# Mutating a minibinder against a HIT domain-containing protein

The target was a HIT domain-containing protein from Clostridiaceae.

Target sequence: MSDCIFCNIVSGAFASATLYENDEFKVILDRFPANEGHVLILLKQHVPNIFELDPEVGGRLFTLAVQIAQVMKKTLGLEYMNVMQNNGSVAGQTVDHFHMHLIPRYENDGIQIAYKPIDLTDAQIETMRQKISSGIK

Starting binder sequence: SLVDKLMKKLPGVSPKVAKKLKKMLKKLMKLMKKAEKNPTPKNLRKVIRQMKKILKYVMKNEDSFKMPAISQDYKLALAYMKDFYEKELKKQ

Backbone model:
Amino acid sequence: MSDCIFCNIVSGAFASATLYENDEFKVILDRFPANEGHVLILLKQHVPNIFELDPEVGGRLFTLAVQIAQVMKKTLGLEYMNVMQNNGSVAGQTVDHFHMHLIPRYENDGIQIAYKPIDLTDAQIETMRQKISSGIK
Amino acid sequence: SLVDKLMKKLPGVSPKVAKKLKKMLKKLMKLMKKAEKNPTPKNLRKVIRQMKKILKYVMKNEDSFKMPAISQDYKLALAYMKDFYEKELKKQ
Repeated sequence: MSDCIFCNIVSGAFASATLYENDEFKVILDRFPANEGHVLILLKQHVPNIFELDPEVGGRLFTLAVQIAQVMKKTLGLEYMNVMQNNGSVAGQTVDHFHMHLIPRYENDGIQIAYKPIDLTDAQIETMRQKISSGIK
Repeated sequence: SLVDKLMKKLPGVSPKVAKKLKKMLKKLMKLMKKAEKNPTPKNLRKVIRQMKKILKYVMKNEDSFKMPAISQDYKLALAYMKDFYEKELKKQ
């Protein structure tokens, strides 16, 4: 039994409500859903967050996420959805194993995902643009 | 183990709740070791009952966790482990 809850789920040591599985990913219903139909896409390899993720694996993961979301739209009749992936506890990551949320949204569902914008000057914005872009090739 | 990982997260909990949670987790570890050696229905039910007790305590005291992610880790680990032991009990 692994020390990681999601490693135990992807290995089959823990039973899950599995919707789809391939060599790289396992798609399950969330055990503590934010809304009915809340789906998780789990990486089978234990990678903690986006900073450690192989970009090519990330590309295949997002392709699957699009496909699953379109299936959810058709089967559940969805109009609205959040696609979320959190990195680190401050950002809301619960299990330190890379996973993507697909959360159906409904009018008046009571879920609030909001932040208060901060007020930056044009100079502050340009300073940040230069800082980040200097690392992009 | 999963329980050892939960023990490492105790610094993210207020001292009073962390102290009681630590005691409950230590008892869980002893019950799990006993059930591992001798998986009778009685021993499996003791593990399940202790997991339910800890889960209820975490849910009642969520405000004592420094971050929602920490209380969520406890809930997820305990719920999935409890489901595993319930399945083992049904095999008896």

All structures and effects on binding described here were computed, not measured.

1. The first round changed the binder's phenylalanine 84 to glutamine. Phe84, in the fourth helix, lay against Met1 and Phe14 of the target. Predicted affinity after the mutation was reduced, and the starting design remained the running best. The variant could not be placed reliably on the target. A polar amide was probably a poor substitute for an aromatic ring beside two nonpolar side chains.

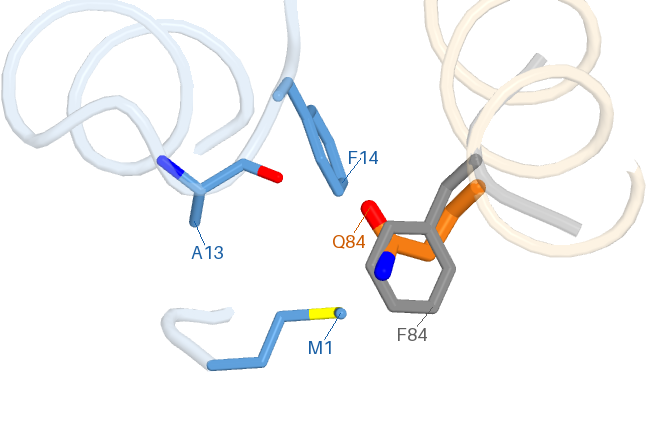
Binder phenylalanine 84 to glutamine, with the old side chain in gray, the new one in orange, and the target's Met1, Ala13 and Phe14 in blue. Here and below, any dashes link polar atoms that lie close in one sampled model; only those that persist from model to model count as bonds in the text.

2. The same site was mutated from phenylalanine 84 to valine, again removing the ring that touched the target's Met1 and Phe14. Carrying valine, the binder was expected to attach less firmly, and the mutation was dropped. Its position on the target was uncertain. Since valine is nonpolar, hydrophobicity alone seemed insufficient here; the size or flat shape of the ring probably mattered too.

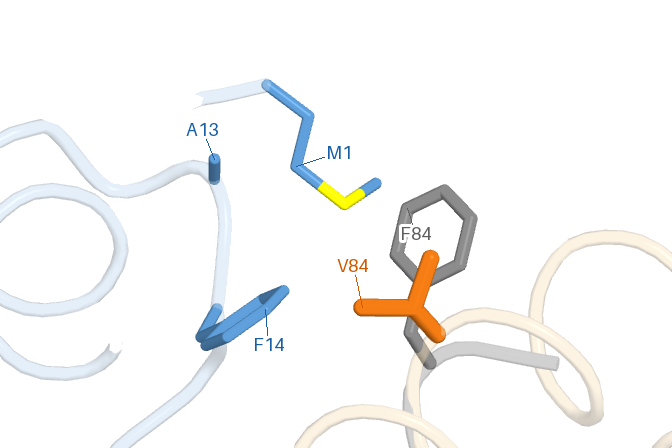
Binder phenylalanine 84 to valine, near the target's Met1, Ala13 and Phe14.

3. This round changed alanine 79 to glutamate in the binder's fourth helix, where the alanine methyl group rested on the target's Phe32. The variant was predicted to bind less strongly than the running best and was set aside. No dependable binding arrangement emerged. A larger, charged side chain may have crowded the target's ring or lost favorable contact with water.

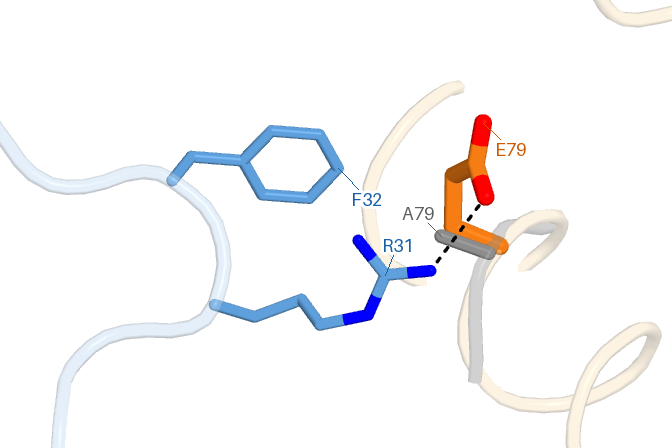
Binder alanine 79 to glutamate, beside the target's Arg31 and Phe32.

4. One helical turn earlier, the binder's lysine 75 was changed to valine. Lys75 also leaned on the target's Phe32. Computed affinity fell, so the lysine stayed. The modelled complex was too uncertain for new contacts to be read. Lysine has a long hydrocarbon stem that can lie along an aromatic ring, and valine, shorter and less suited to helices, may have failed to replace it.

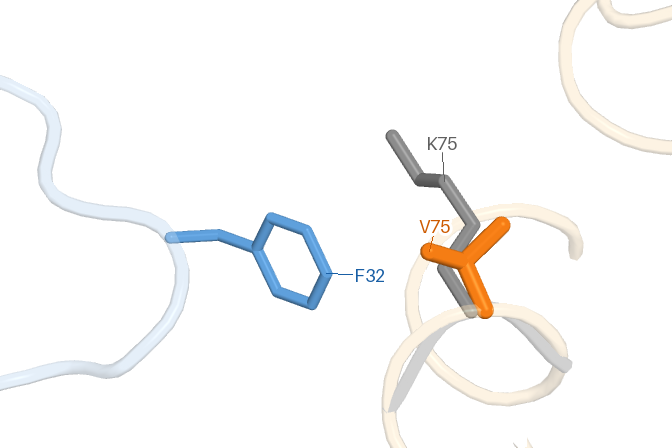
Binder lysine 75 to valine near the target's Phe32, with the variant laid onto the earlier design's pose.

5. In the binder's first helix, leucine 2 was mutated to arginine. Leu2 touched Asp3, Ile5 and Phe14 of the target. With arginine, the binder was predicted to hold on less firmly, and the running best stood. The variant had no well-defined placement. Arginine could in principle pair with the target's Asp3, but leucine's fit against the nonpolar neighbors was apparently worth more.

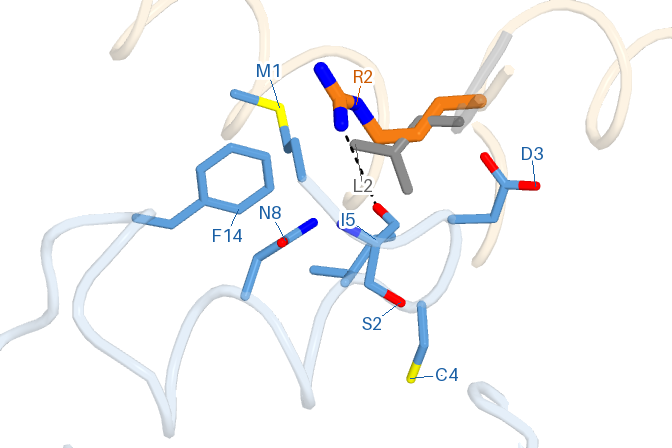
Binder leucine 2 to arginine, among target residues including Asp3, Ile5 and Phe14.

6. The next mutation was tyrosine 80 to histidine. From the binder's fourth helix, Tyr80 reached the target's Ile5, Ile9, Phe14 and Arg31. Modelled binding was weaker than that of the running best, and tyrosine was retained. The new complex could not be predicted with confidence. Histidine's smaller, more polar ring probably covered this largely hydrophobic patch less well.

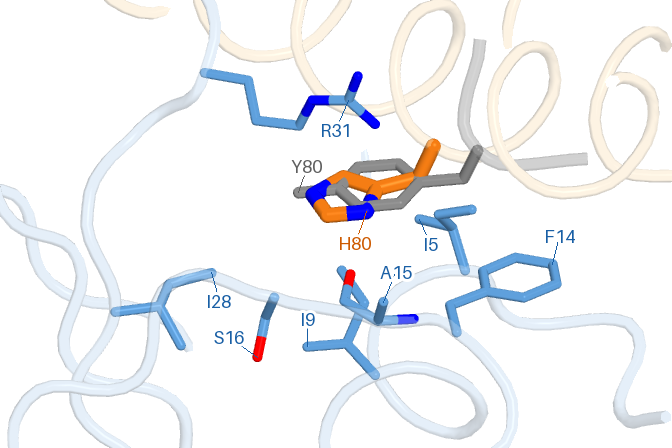
Binder tyrosine 80 to histidine, with target residues including Ile5, Ile9, Phe14 and Arg31.

7. At the binder's amino terminus, serine 1 was changed to glutamine. Ser1 made a backbone hydrogen bond to the target's Asp3. Predicted affinity was essentially unchanged, and the mutation was not carried forward. Gln1 kept the bond, as suited an interaction made through the main chain. The binder's Lys5 lost its hydrogen bond and side-chain contact with the target's Asp3, at no evident net cost.

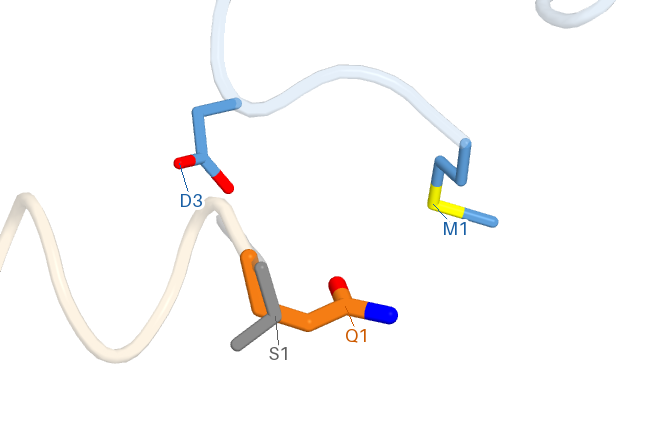
Binder serine 1 to glutamine, near the target's Met1 and Asp3.

8. This round took the binder's tyrosine 80 to isoleucine, replacing the ring that met the target's Ile5, Ile9, Phe14 and Arg31. The binder was expected to attach less firmly, and the change was discarded. Where it would sit was unclear. Together with histidine, this suggested that neither a small ring nor a branched hydrocarbon could span the patch as tyrosine did.

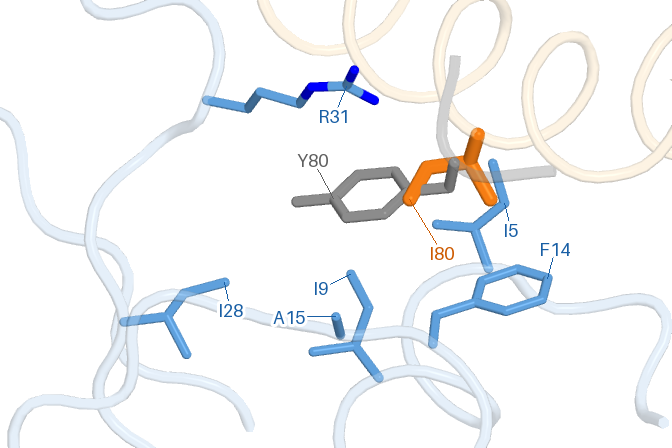
Binder tyrosine 80 to isoleucine, facing target residues including Ile5, Ile9, Phe14 and Arg31.

9. Early in the binder's fourth helix, alanine 69 was mutated to serine. Ala69 only grazed the target's loop residues Gln93 and Thr94 and the nearby Ser89. The variant was predicted to bind more strongly and became the running best. Ser69 made fuller contact with the target's Thr94, while the binder's Ser1 lost its hydrogen bond to the target's Asp3. The hydroxyl may have filled a little space beside this polar loop, although it gained no hydrogen bond to the target.

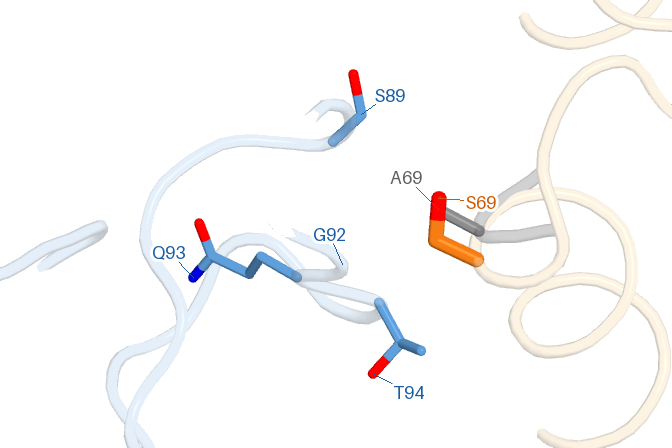
Binder alanine 69 to serine, beside the target's Ser89, Gly92, Gln93 and Thr94.

10. In the design carrying Ser69, phenylalanine 84 was changed to leucine at the binder's contact with the target's Met1 and Phe14. Computed affinity dropped sharply, and Phe84 was kept. Once more, the variant could not be positioned reliably. Leucine is often a conservative replacement for phenylalanine, but with glutamine and valine it pointed to a preference for the broad aromatic ring. Why its penalty was so large was unexplained.

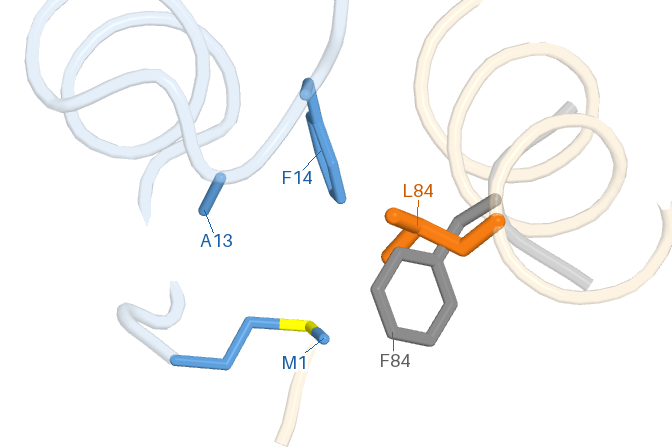
Binder phenylalanine 84 to leucine, near the target's Met1, Ala13 and Phe14.

11. The binder's glutamine 72 was mutated to histidine. Gln72, in the fourth helix, rested against the target's Thr94. Carrying histidine, the binder was predicted to attach with about equal firmness, so the running best did not change. His72 touched the same threonine and gained no other partner. One polar side chain of moderate reach apparently did the job of another.

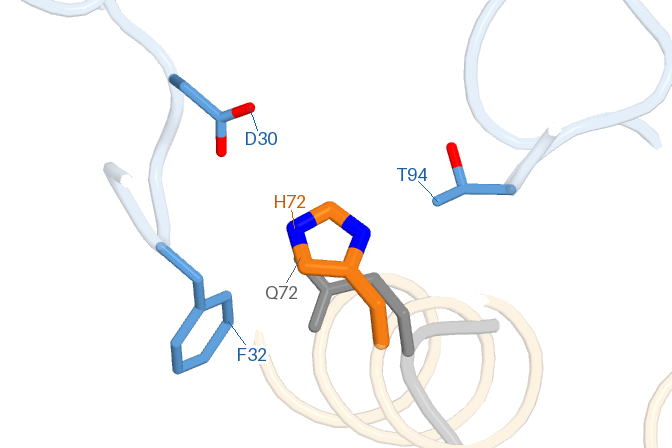
Binder glutamine 72 to histidine, with the target's Asp30, Phe32 and Thr94.

12. The binder's glutamine 72 was then changed to glutamate, placing a negative charge where the amide had touched the target's Thr94. Modelled binding was about as strong as that of the running best, and glutamine stayed. Glu72 preserved the threonine contact. The two side chains are nearly identical in shape, which suggested that this contact depended more on shape than on charge.

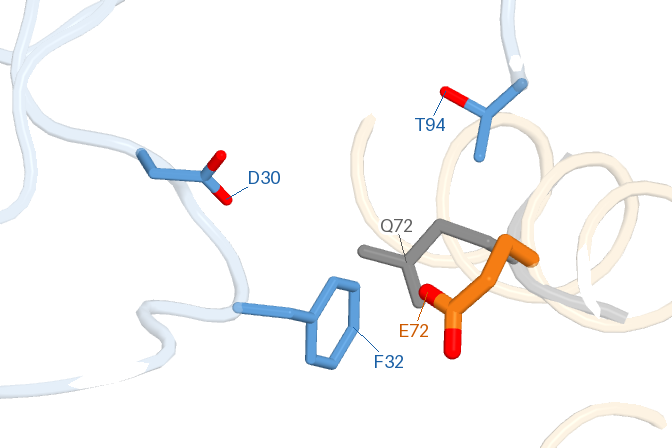
Binder glutamine 72 to glutamate, with the target's Asp30, Phe32 and Thr94.

13. This round changed the binder's leucine 2 to tyrosine. In the running best, Leu2 lay against the target's Asp3, Cys4, Ile5 and Phe14. Predicted affinity was reduced, and the mutation was not kept. Tyr2 retained all those contacts and added hydrogen bonds to the target's Asn8 and to the backbone of its Ser2 and Cys4, so the contacts did not explain the loss. Like arginine, tyrosine may simply have been too large or polar for the site.

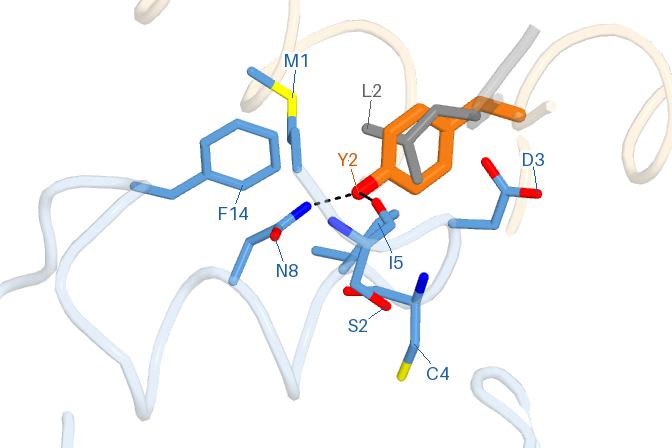
Binder leucine 2 to tyrosine, among target residues including Ser2, Cys4, Ile5, Asn8 and Phe14.

14. The next mutation took the binder's glutamine 72 to threonine, again at the contact with the target's Thr94. The binder was expected to attach far less firmly, and the variant was dropped. No trustworthy arrangement of the complex was found. Unlike glutamine, histidine and glutamate, threonine is short and branches next to the backbone, so it may have fallen short of the target or unsettled the helix.

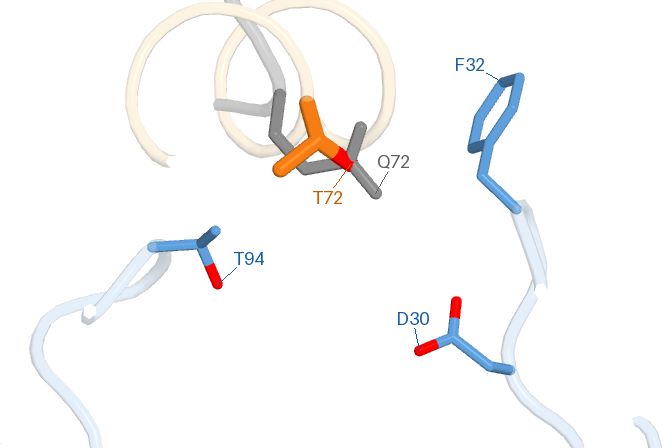
Binder glutamine 72 to threonine near the target's Asp30, Phe32 and Thr94, with the variant laid onto the earlier design's pose.

15. The binder's glutamine 72, whose partner was the target's Thr94, was next changed to lysine. The variant was predicted to bind far more strongly and became the running best. Lys72 kept that contact, lay along the target's Phe32, hydrogen-bonded to its backbone and formed a salt bridge with the target's Asp30. Length and positive charge probably worked together, the stem covering the ring while the amino group reached acceptors that the shorter side chains had left unused.

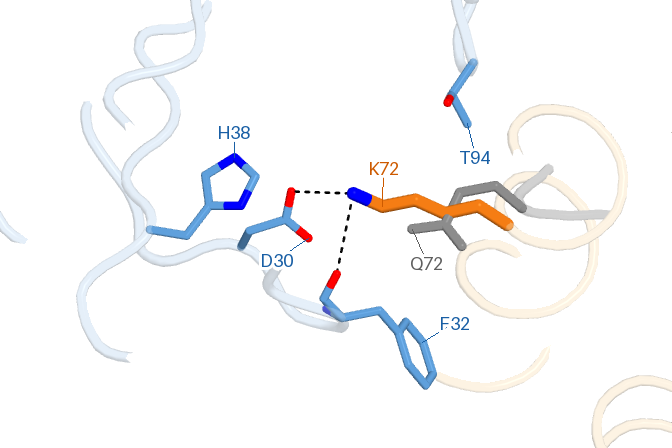
Binder glutamine 72 to lysine, with the target's Asp30, Phe32, His38 and Thr94.

16. With Ser69 and Lys72 in place, the binder's serine 1 was mutated to lysine. Ser1 by now only brushed the target's Asp3. Computed affinity declined, and serine remained. Lys1 made equally slight contact and formed no salt bridge, leaving the decline unexplained. A positive charge near an acidic residue evidently did not guarantee a pairing, perhaps because a chain end is mobile.

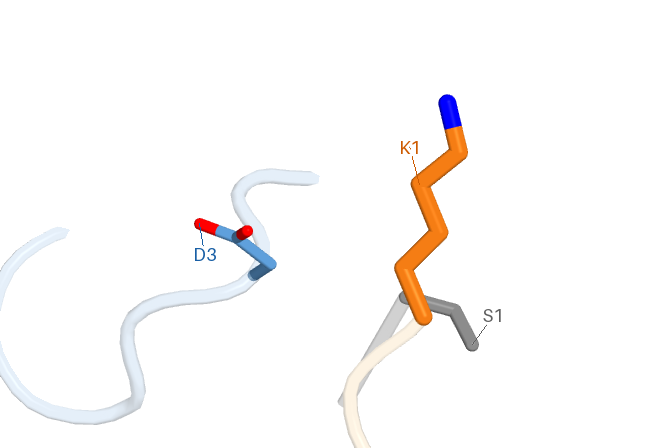
Binder serine 1 to lysine, near the target's Asp3.

17. In the binder's fourth helix, aspartate 73 was changed to tyrosine. Asp73 touched the target's Thr94. Carrying tyrosine, the binder was predicted to attach more firmly, and this design became the running best. Tyr73 kept the threonine contact and extended to the target's Ile5 and Val95. The binder's Leu76 also met the target's Arg31, and its Ser69 regained contact with the target's Thr94. The ring probably helped by covering nonpolar surface that a short carboxylate could not.

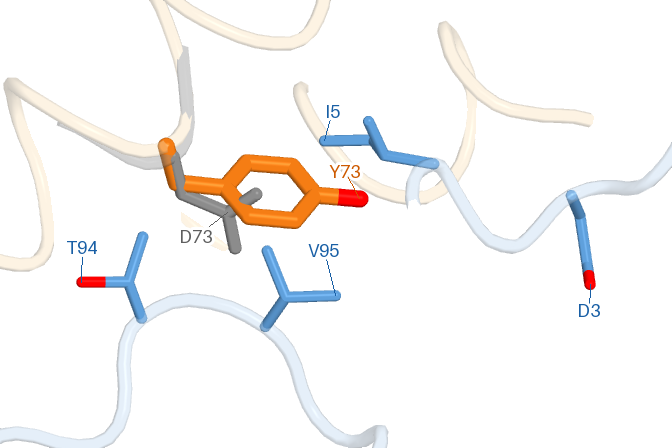
Binder aspartate 73 to tyrosine, with the target's Asp3, Ile5, Thr94 and Val95.

18. This round mutated the binder's tyrosine 80 to arginine, at its contact with the target's Ile5, Ile9, Phe14 and Arg31. Modelled binding was far weaker than that of the running best, and the change was discarded. Arg80 still touched the target's Phe14 and Arg31 and hydrogen-bonded to the backbone of its Ala15, but it lost both isoleucines and put a positive charge close to Arg31. Elsewhere, the binder's Ser69 and Lys72 lost contact with the target's Gly92–Thr94 stretch, while its Lys9 bonded to the Thr94 backbone and its Leu76 reached the target's Ile5. Poorer hydrophobic coverage, as inferred for histidine and isoleucine, was probably compounded by charge repulsion.

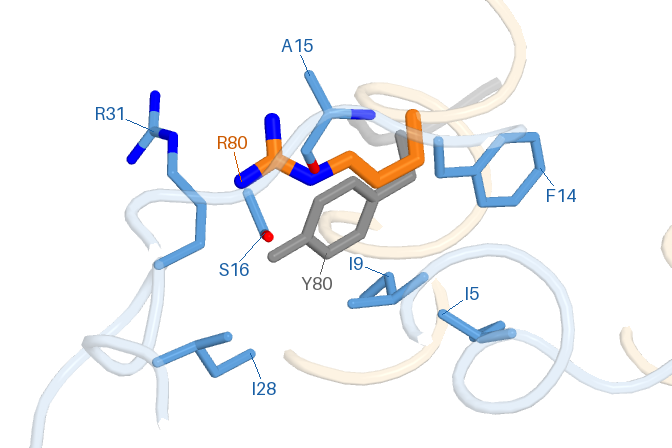
Binder tyrosine 80 to arginine, with target residues including Ile5, Ile9, Phe14, Ala15 and Arg31.

The best design overall came from round 17 and carried alanine 69 to serine, glutamine 72 to lysine and aspartate 73 to tyrosine. It was predicted to bind far more strongly than the starting design, with a confidently modelled interface.

Final binder sequence: SLVDKLMKKLPGVSPKVAKKLKKMLKKLMKLMKKAEKNPTPKNLRKVIRQMKKILKYVMKNEDSFKMPSISKYYKLALAYMKDFYEKELKKQ

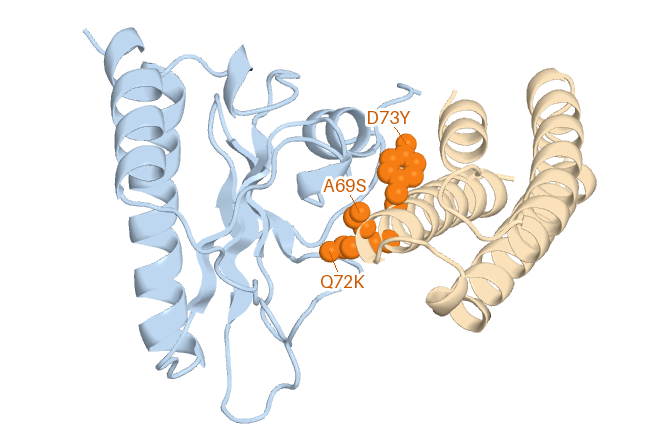
The whole final complex, with the target in pale blue, the binder in pale orange and the side chains that differ from the start as orange spheres.

The predictions favored a binder that covered the target's nonpolar patch of Met1, Ile5, Ile9 and Phe14 with closely fitting side chains. The binder's Tyr80 and Phe84 supplied large aromatic rings, its Leu2 a compact aliphatic group, and its Tyr73 a further ring linking the target's Ile5 to Thr94 and Val95. Around the target's Phe32, they favored a small residue at binder position 79 and long side chains at 72 and 75. Lysine at 72 gave the largest predicted gain, with an amino group that reached the target's Asp30 and the Phe32 backbone. Beside the target's Thr94, serine was preferred to alanine at binder position 69.

The predictions disfavored smaller or nonaromatic replacements at binder positions 80 and 84, especially a positive charge at 80 next to the target's Arg31. They also went against short, branched residues at 72 and 75, glutamate at 79, lysine at 1, and larger, more polar residues at 2, even when these added hydrogen bonds.